The target was a bacterial 4Fe-4S ferredoxin-type domain-containing protein.

Target sequence: MGKVLRDYEVYLVYVDSDRCDSCEECVLMCPTDVFEMPHKAIPVRPQNCLGCLTCTALCKSDAIIITEI

Starting antibody Fv, numbered sequentially along each chain: VH: EVQLLESGGGLVQPGGSLRLSCAASGFTFENSRMSWVRQAPGKGLEWVSSIYADGDTIYYADSVKGRFTISRDNSKNTLYLQMNSLRAEDTAVYYCARFIYADKRSPNPDPVWGQGTTVTVSS VL: QAVLTQPASLSASPGASASLTCTLRSGISVGRNLIYWYQQKPGSPPQYLLRYFSDFVKQQGSGVPSRFSGSKDASANAGILLISGLQSEDEADYYCMIRDHGRYVFGGGTKLTVL

Predicted starting complex, target first:
Amino acid sequence: MGKVLRDYEVYLVYVDSDRCDSCEECVLMCPTDVFEMPHKAIPVRPQNCLGCLTCTALCKSDAIIITEI
Amino acid sequence: EVQLLESGGGLVQPGGSLRLSCAASGFTFENSRMSWVRQAPGKGLEWVSSIYADGDTIYYADSVKGRFTISRDNSKNTLYLQMNSLRAEDTAVYYCARFIYADKRSPNPDPVWGQGTTVTVSS
Amino acid sequence: QAVLTQPASLSASPGASASLTCTLRSGISVGRNLIYWYQQKPGSPPQYLLRYFSDFVKQQGSGVPSRFSGSKDASANAGILLISGLQSEDEADYYCMIRDHGRYVFGGGTKLTVL
């Protein structure tokens, strides 16, 4: 099945490891699998980000910043 | 298959101590955070304590701080709850639970509960 | 004020729908919280049903029928568990849960009766 034509938008995904409380919810709930946890959330696949901003709303430690570039 | 099995419950007098164990299988225990939850007879669920994978990040409910100690032995895939200075209000079924497991390669990200072990604190 | 408030009981007929609410305390926004739902039958441990953040970010428990669904009512600051097409086996206690800064918090539970 031909899927979605990708938009031009590219996102910088940043996790402030000092703020991250290691709750893992961003890893679990990201629809495009941007994050992994060794100990703190790491944006290992930032190219997958669609800019939905769910992770920033969910992260009550305010550790995640998403910037369109 | 993910499984959690609690043990160590029993009858104890007020002021006494018990140590609960929870044997875990079917997932990478050393990468998970674990919790204890209790339920008094005829009452709702009450979170008791959580411990992170590193064994050092620990949270307690105010009702148990200073009396209960959560710990884990990752080499034995086992979670523990040391309960001291027990009171009648600690009478409950104690559940071991894994509420979050974010290993995306695992087929089982769901919260999992054990069967529970019963603690009765009575004279 | 309790962190999560659930009505103590709710009754509904077979085949109807039940809407179970989980209201967060003032100062805690439902929009920032992943709401977990559990079912518990007498003599058994709780069983996971689903967790809901938004229509795009949600997760149904393995083997949980699609007639169980989550939503939120932002104006009421509440999470909602909807059970449609009620069956007699849906009679149970239902708990919501959130994570609050490393702690977990349960609602008081709702006893659903199917008559």

All structures were computed, and every statement about binding rests on a prediction for the interface, not a measurement.

## Design 1: heavy-chain R33H

Heavy-chain R33H, in CDR-H1, was predicted to boost binding and became the reference, the design to beat. Histidine kept arginine's hydrogen bond to the target's S22 backbone and its packing on C23, but replaced the salt bridge to E24 with packing. Heavy-chain Y52 also gained contact with target C23. A compact fit apparently mattered more here than charge pairing.

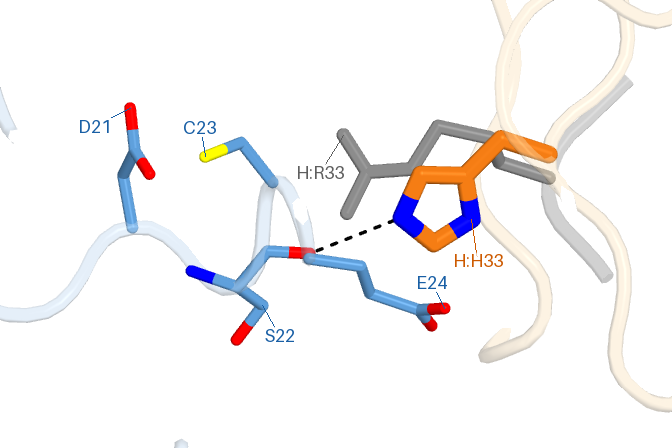
Heavy-chain R33H, with the old side chain gray, the new one orange, and target D21, S22, C23 and E24 blue. Throughout, dashed lines are the polar contacts of just the one model drawn; the discussion ignores those that don't recur across predictions.

## Design 2: heavy-chain N31K/Y52W

Together, heavy-chain N31K/Y52W were predicted to diminish binding sharply. In the reference, N31 in CDR-H1 only grazed target E24, while Y52 in CDR-H2 rested against target S22 and C23. The variant could not be placed reliably. Tryptophan may have crowded that target loop, but neither swap was tested alone.

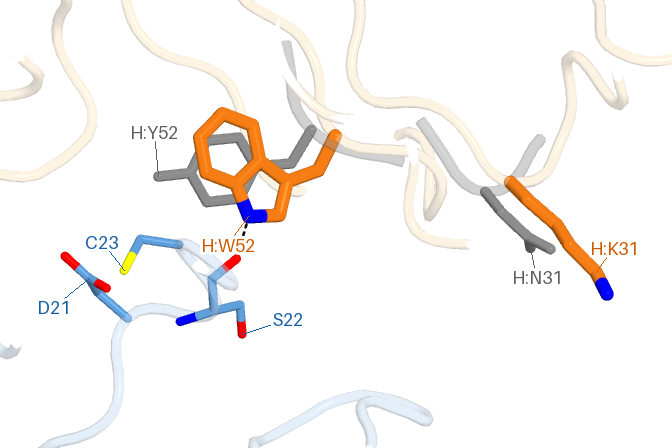
Heavy-chain N31K/Y52W with target D21, S22 and C23.

## Design 3: light-chain R51K

The framework swap light-chain R51K was predicted to diminish binding greatly. Arginine had lain against L28 in a target helix, and lysine gave no trustworthy model of the complex. Since both are positive, arginine's reach and flat guanidinium group probably supplied something that charge alone could not.

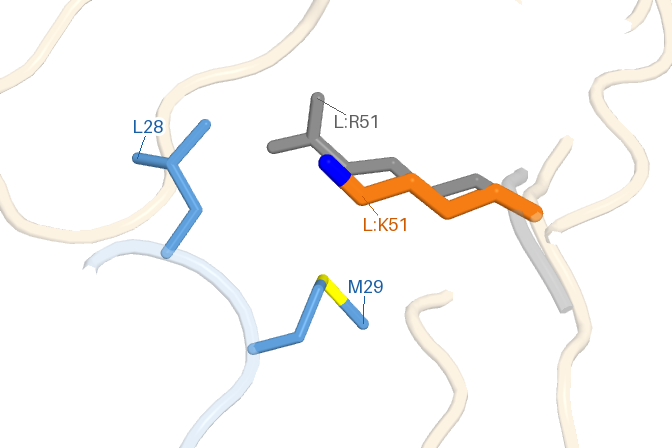
Light-chain R51K beside target L28 and M29.

## Design 4: heavy-chain H33N

A predicted boost in binding followed heavy-chain H33N, which was carried forward. Asparagine preserved the hydrogen bond to the target's S22 backbone while giving up packing on C23 and E24. In CDR-H3, heavy-chain I100 now reached target L28, and A102 gained packing and a backbone hydrogen bond with target E24.

These gains seemingly outweighed the losses: heavy-chain Y52 left target C23, and light-chain R99 lost its packing and salt bridge with target E25. The smaller residue may have let CDR-H3 settle closer.

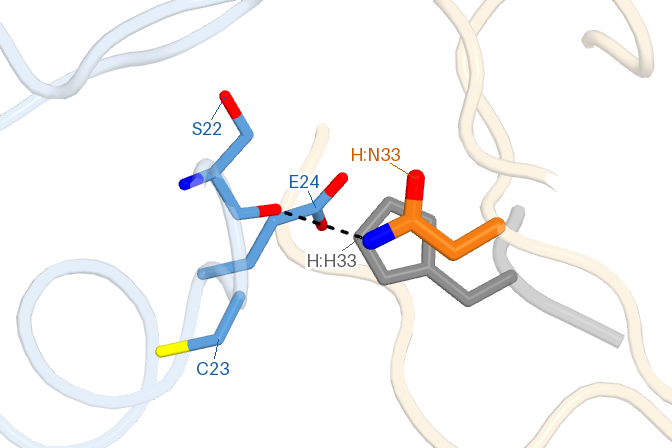
Heavy-chain H33N with target S22, C23 and E24.

## Design 5: heavy-chain A102G/light-chain V57A

Heavy-chain A102G/light-chain V57A was predicted to boost binding, and both swaps entered the reference. Glycine kept the backbone hydrogen bond to target E24 but shed alanine's packing on E24, V27 and L28. In CDR-L2, the new alanine still met target M29 but no longer T54. Light-chain R32 also lost its hydrogen bond to the target's T56 backbone.

Lost contacts do not explain an improvement. Relief of crowding is plausible, though neither swap can be credited separately.

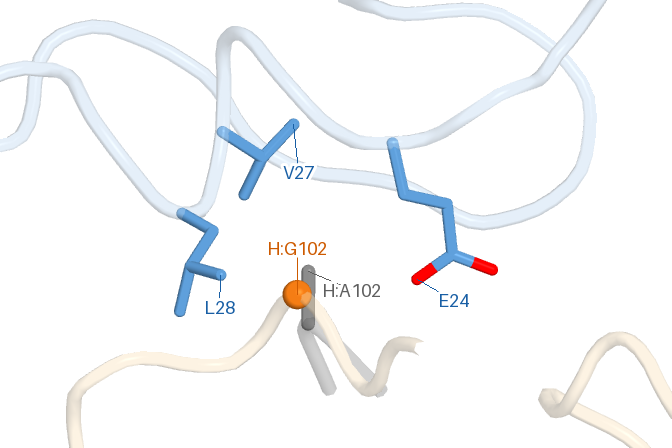
Heavy-chain A102G near target E24, V27 and L28.

## Design 6: light-chain R99G

Light-chain R99G, in CDR-L3, was predicted to diminish binding, so arginine stayed. The backbone hydrogen bond to target K60 survived, as it needed no side chain. The salt bridge to target D21 and the packing on C23 disappeared, which likely accounted for the decline.

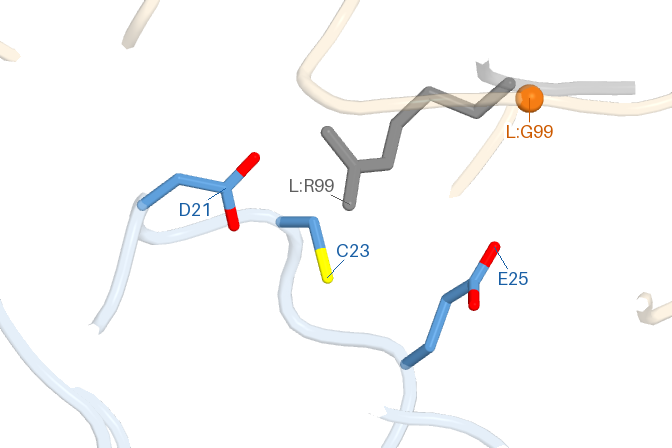
Light-chain R99G with target D21, C23 and E25.

## Design 7: light-chain L34H

Predicted binding diminished steeply with light-chain L34H in CDR-L1. Leucine had nestled against E25 and M29 of a target helix, whereas histidine left the binding arrangement uncertain. A rigid, polar ring was presumably a poor substitute for an aliphatic side chain beside methionine.

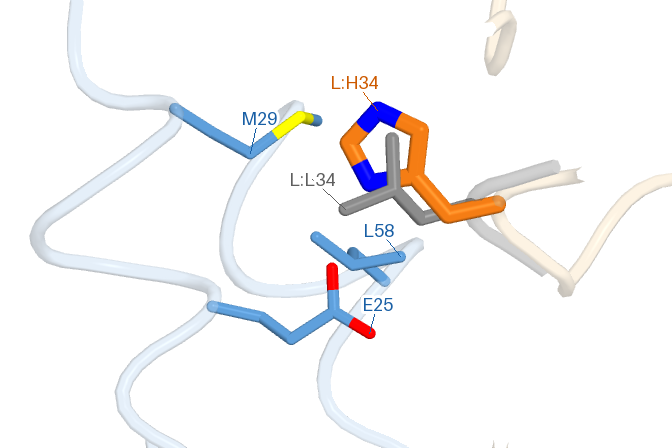
Light-chain L34H among target E25, M29 and L58.

## Design 8: heavy-chain I100K

Heavy-chain I100K was predicted to diminish binding severely. Isoleucine had spanned target E24, E25 and L28, but lysine touched only E24 and formed no salt bridge. Nearby acids do not guarantee a home for a positive charge: this site seemed to prefer a branched hydrophobe against the leucine and the glutamates' carbon stems.

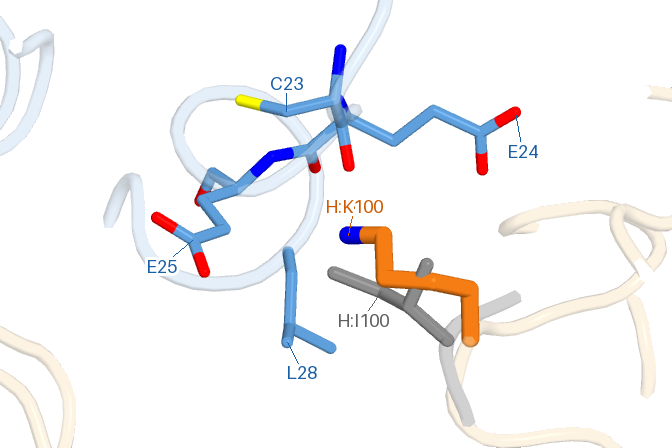
Heavy-chain I100K with target C23, E24, E25 and L28.

## Design 9: heavy-chain Y52R/light-chain R51K

The combination heavy-chain Y52R/light-chain R51K greatly diminished predicted binding. Tyrosine had contacted target S22 and the light-chain arginine target L28, but no dependable structure emerged for their replacements. R51K had been damaging alone in an earlier reference and may have sufficed here, leaving the effect of Y52R unknown.

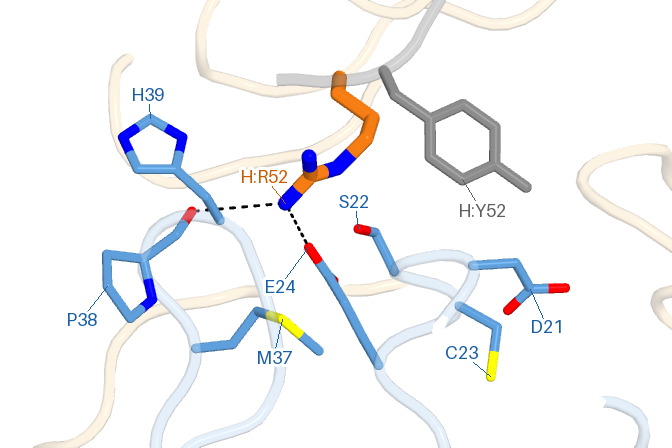
Heavy-chain Y52R with target residues including D21, S22, C23 and E24.

## Design 10: light-chain R99M

Light-chain R99M was predicted to diminish binding. Methionine retained the contact with target C23 and the backbone hydrogen bond to K60, and added packing on E25, but could not form the salt bridge to D21. Elsewhere, heavy-chain Y52 regained target C23, light-chain Y36 hydrogen-bonded to target E25, and light-chain R32 exchanged packing on target K60 for a hydrogen bond to the T56 backbone.

The additions did not compensate. Glycine and methionine both sacrificed the D21 salt bridge, suggesting that it was arginine's key contribution.

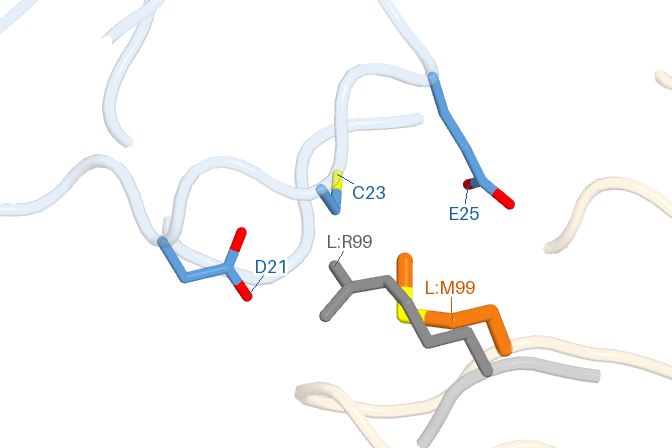
Light-chain R99M beside target D21, C23 and E25.

## Design 11: heavy-chain Y101W/light-chain R51N

With heavy-chain Y101W/light-chain R51N, binding was predicted to diminish sharply. Y101 in CDR-H3 had only brushed target E24 and L28, while R51 had pressed against that same leucine. The new complex was too uncertain to interpret. Losing the arginine was again a plausible cause, although the bulkier tryptophan could have contributed.

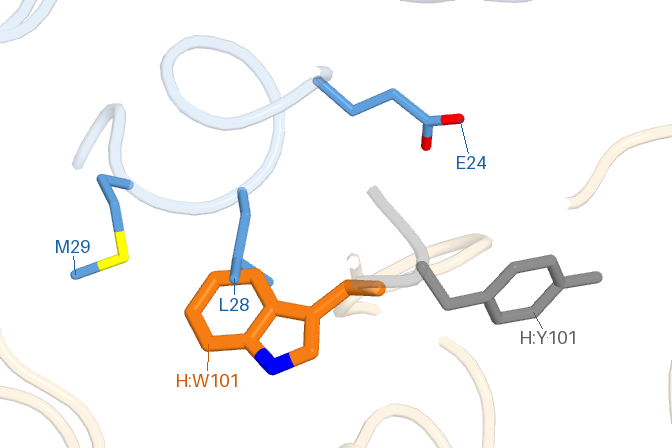
Heavy-chain Y101W, laid onto the earlier design's pose, with target E24, L28 and M29.

## Design 12: light-chain A57F

Light-chain A57F was predicted to diminish binding by a wide margin. Both residues contacted target M29, so the contacts offered no explanation. Limited room for an aromatic ring would fit this result and the earlier gain from the pair that included V57A.

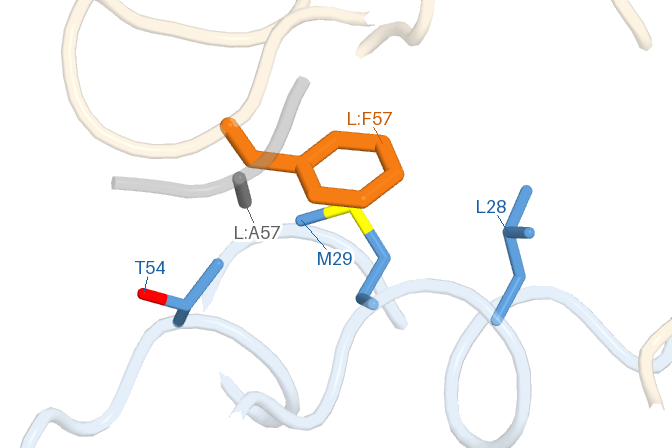
Light-chain A57F near target L28, M29 and T54.

## Design 13: heavy-chain N31Q

Heavy-chain N31Q left predicted binding essentially unchanged and was not kept. Asparagine lay against target P38 in the reference, whereas the longer glutamine merely skimmed target E24. The P38 contact therefore appeared to contribute little.

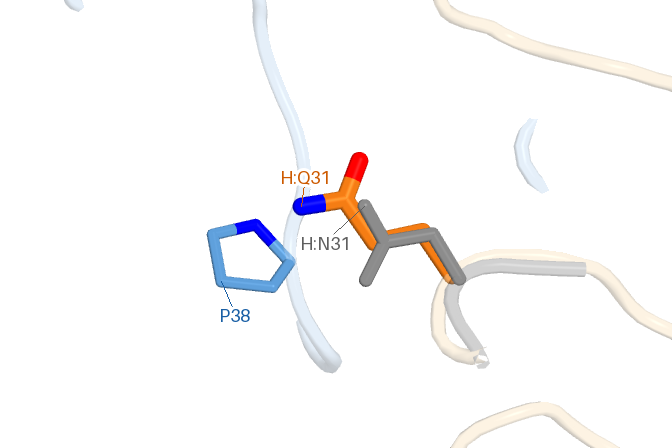
Heavy-chain N31Q with target P38.

## Design 14: light-chain F56Y

Light-chain F56Y, in CDR-L2, was predicted to have little effect on binding, and the reference stood. Either ring made only glancing contact with target P31, although light-chain R32 recovered its hydrogen bond to the target's T56 backbone. At this peripheral position, the added hydroxyl apparently found no useful partner.

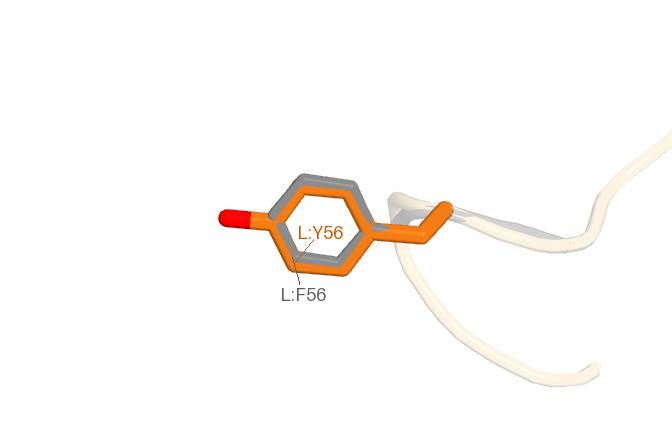
Light-chain F56Y, with no target residue close enough to be drawn.

## Design 15: heavy-chain R105H/light-chain D100A

Heavy-chain R105H/light-chain D100A was predicted to diminish binding and was set aside. In CDR-H3, histidine packed against and hydrogen-bonded to target D33, where arginine had made no lasting contact. In CDR-L3, aspartate and alanine alike scarcely reached target K60, but light-chain R99 now sat close to that positive lysine. Removing the aspartate may have exposed repulsion between them, though the swaps were not separated.

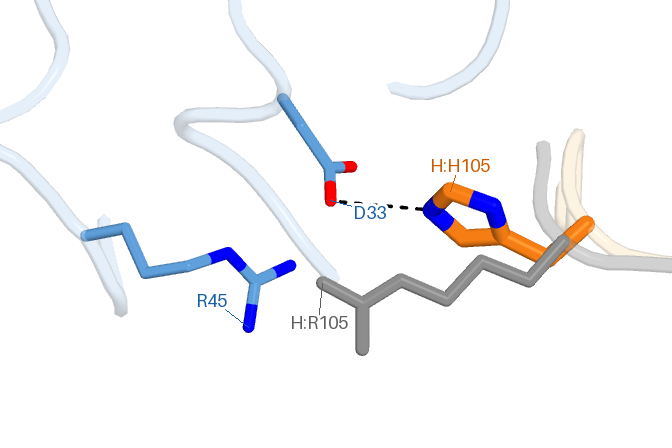
Heavy-chain R105H with target D33 and R45.

## What the predictions favored

Design 5 was the best overall, carrying heavy-chain R33N/A102G and light-chain V57A. It was predicted to bind far better than the start, and its interface was modelled with moderate confidence.

Its sequence: VH: EVQLLESGGGLVQPGGSLRLSCAASGFTFENSNMSWVRQAPGKGLEWVSSIYADGDTIYYADSVKGRFTISRDNSKNTLYLQMNSLRAEDTAVYYCARFIYGDKRSPNPDPVWGQGTTVTVSS VL: QAVLTQPASLSASPGASASLTCTLRSGISVGRNLIYWYQQKPGSPPQYLLRYFSDFAKQQGSGVPSRFSGSKDASANAGILLISGLQSEDEADYYCMIRDHGRYVFGGGTKLTVL

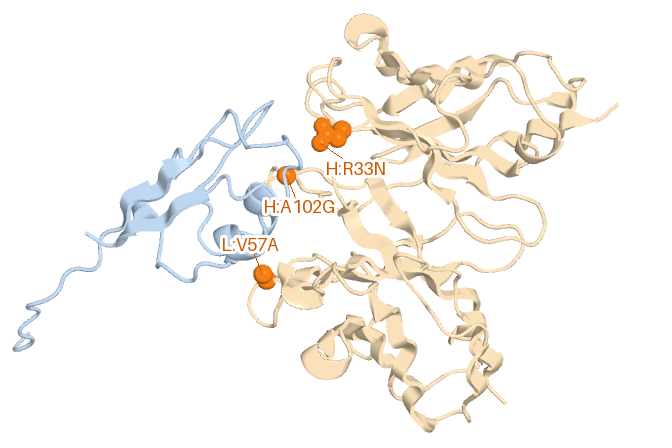
The final complex, with the target pale blue, the binder pale orange and side chains that differ from the start as orange spheres.

Against the target's E24, E25, L28 and M29, the predictions favored aliphatic packing from heavy-chain I100 and light-chain L34, supported by arginine at light-chain 51. At the neighboring target loop, they favored a small polar residue at heavy-chain 33 to hydrogen-bond with the S22 backbone, and arginine at light-chain 99 to pair with D21. Small residues at heavy-chain 102 and light-chain 57 were favored as a pair.

Other contacts were never tested individually. Light-chain R32 bridged to target D62, light-chain N33 hydrogen-bonded to target K60, and light-chain F53 covered target T54, A57 and L58. Heavy-chain Y52 and K104 met target S22 and D33, respectively.

Conservative swaps at heavy-chain 31 and light-chain 56 were tolerated. The predictions argued against polar or charged replacements for the aliphatic anchors, a bulky ring at light-chain 57, and giving up the arginine at light-chain 51 or 99.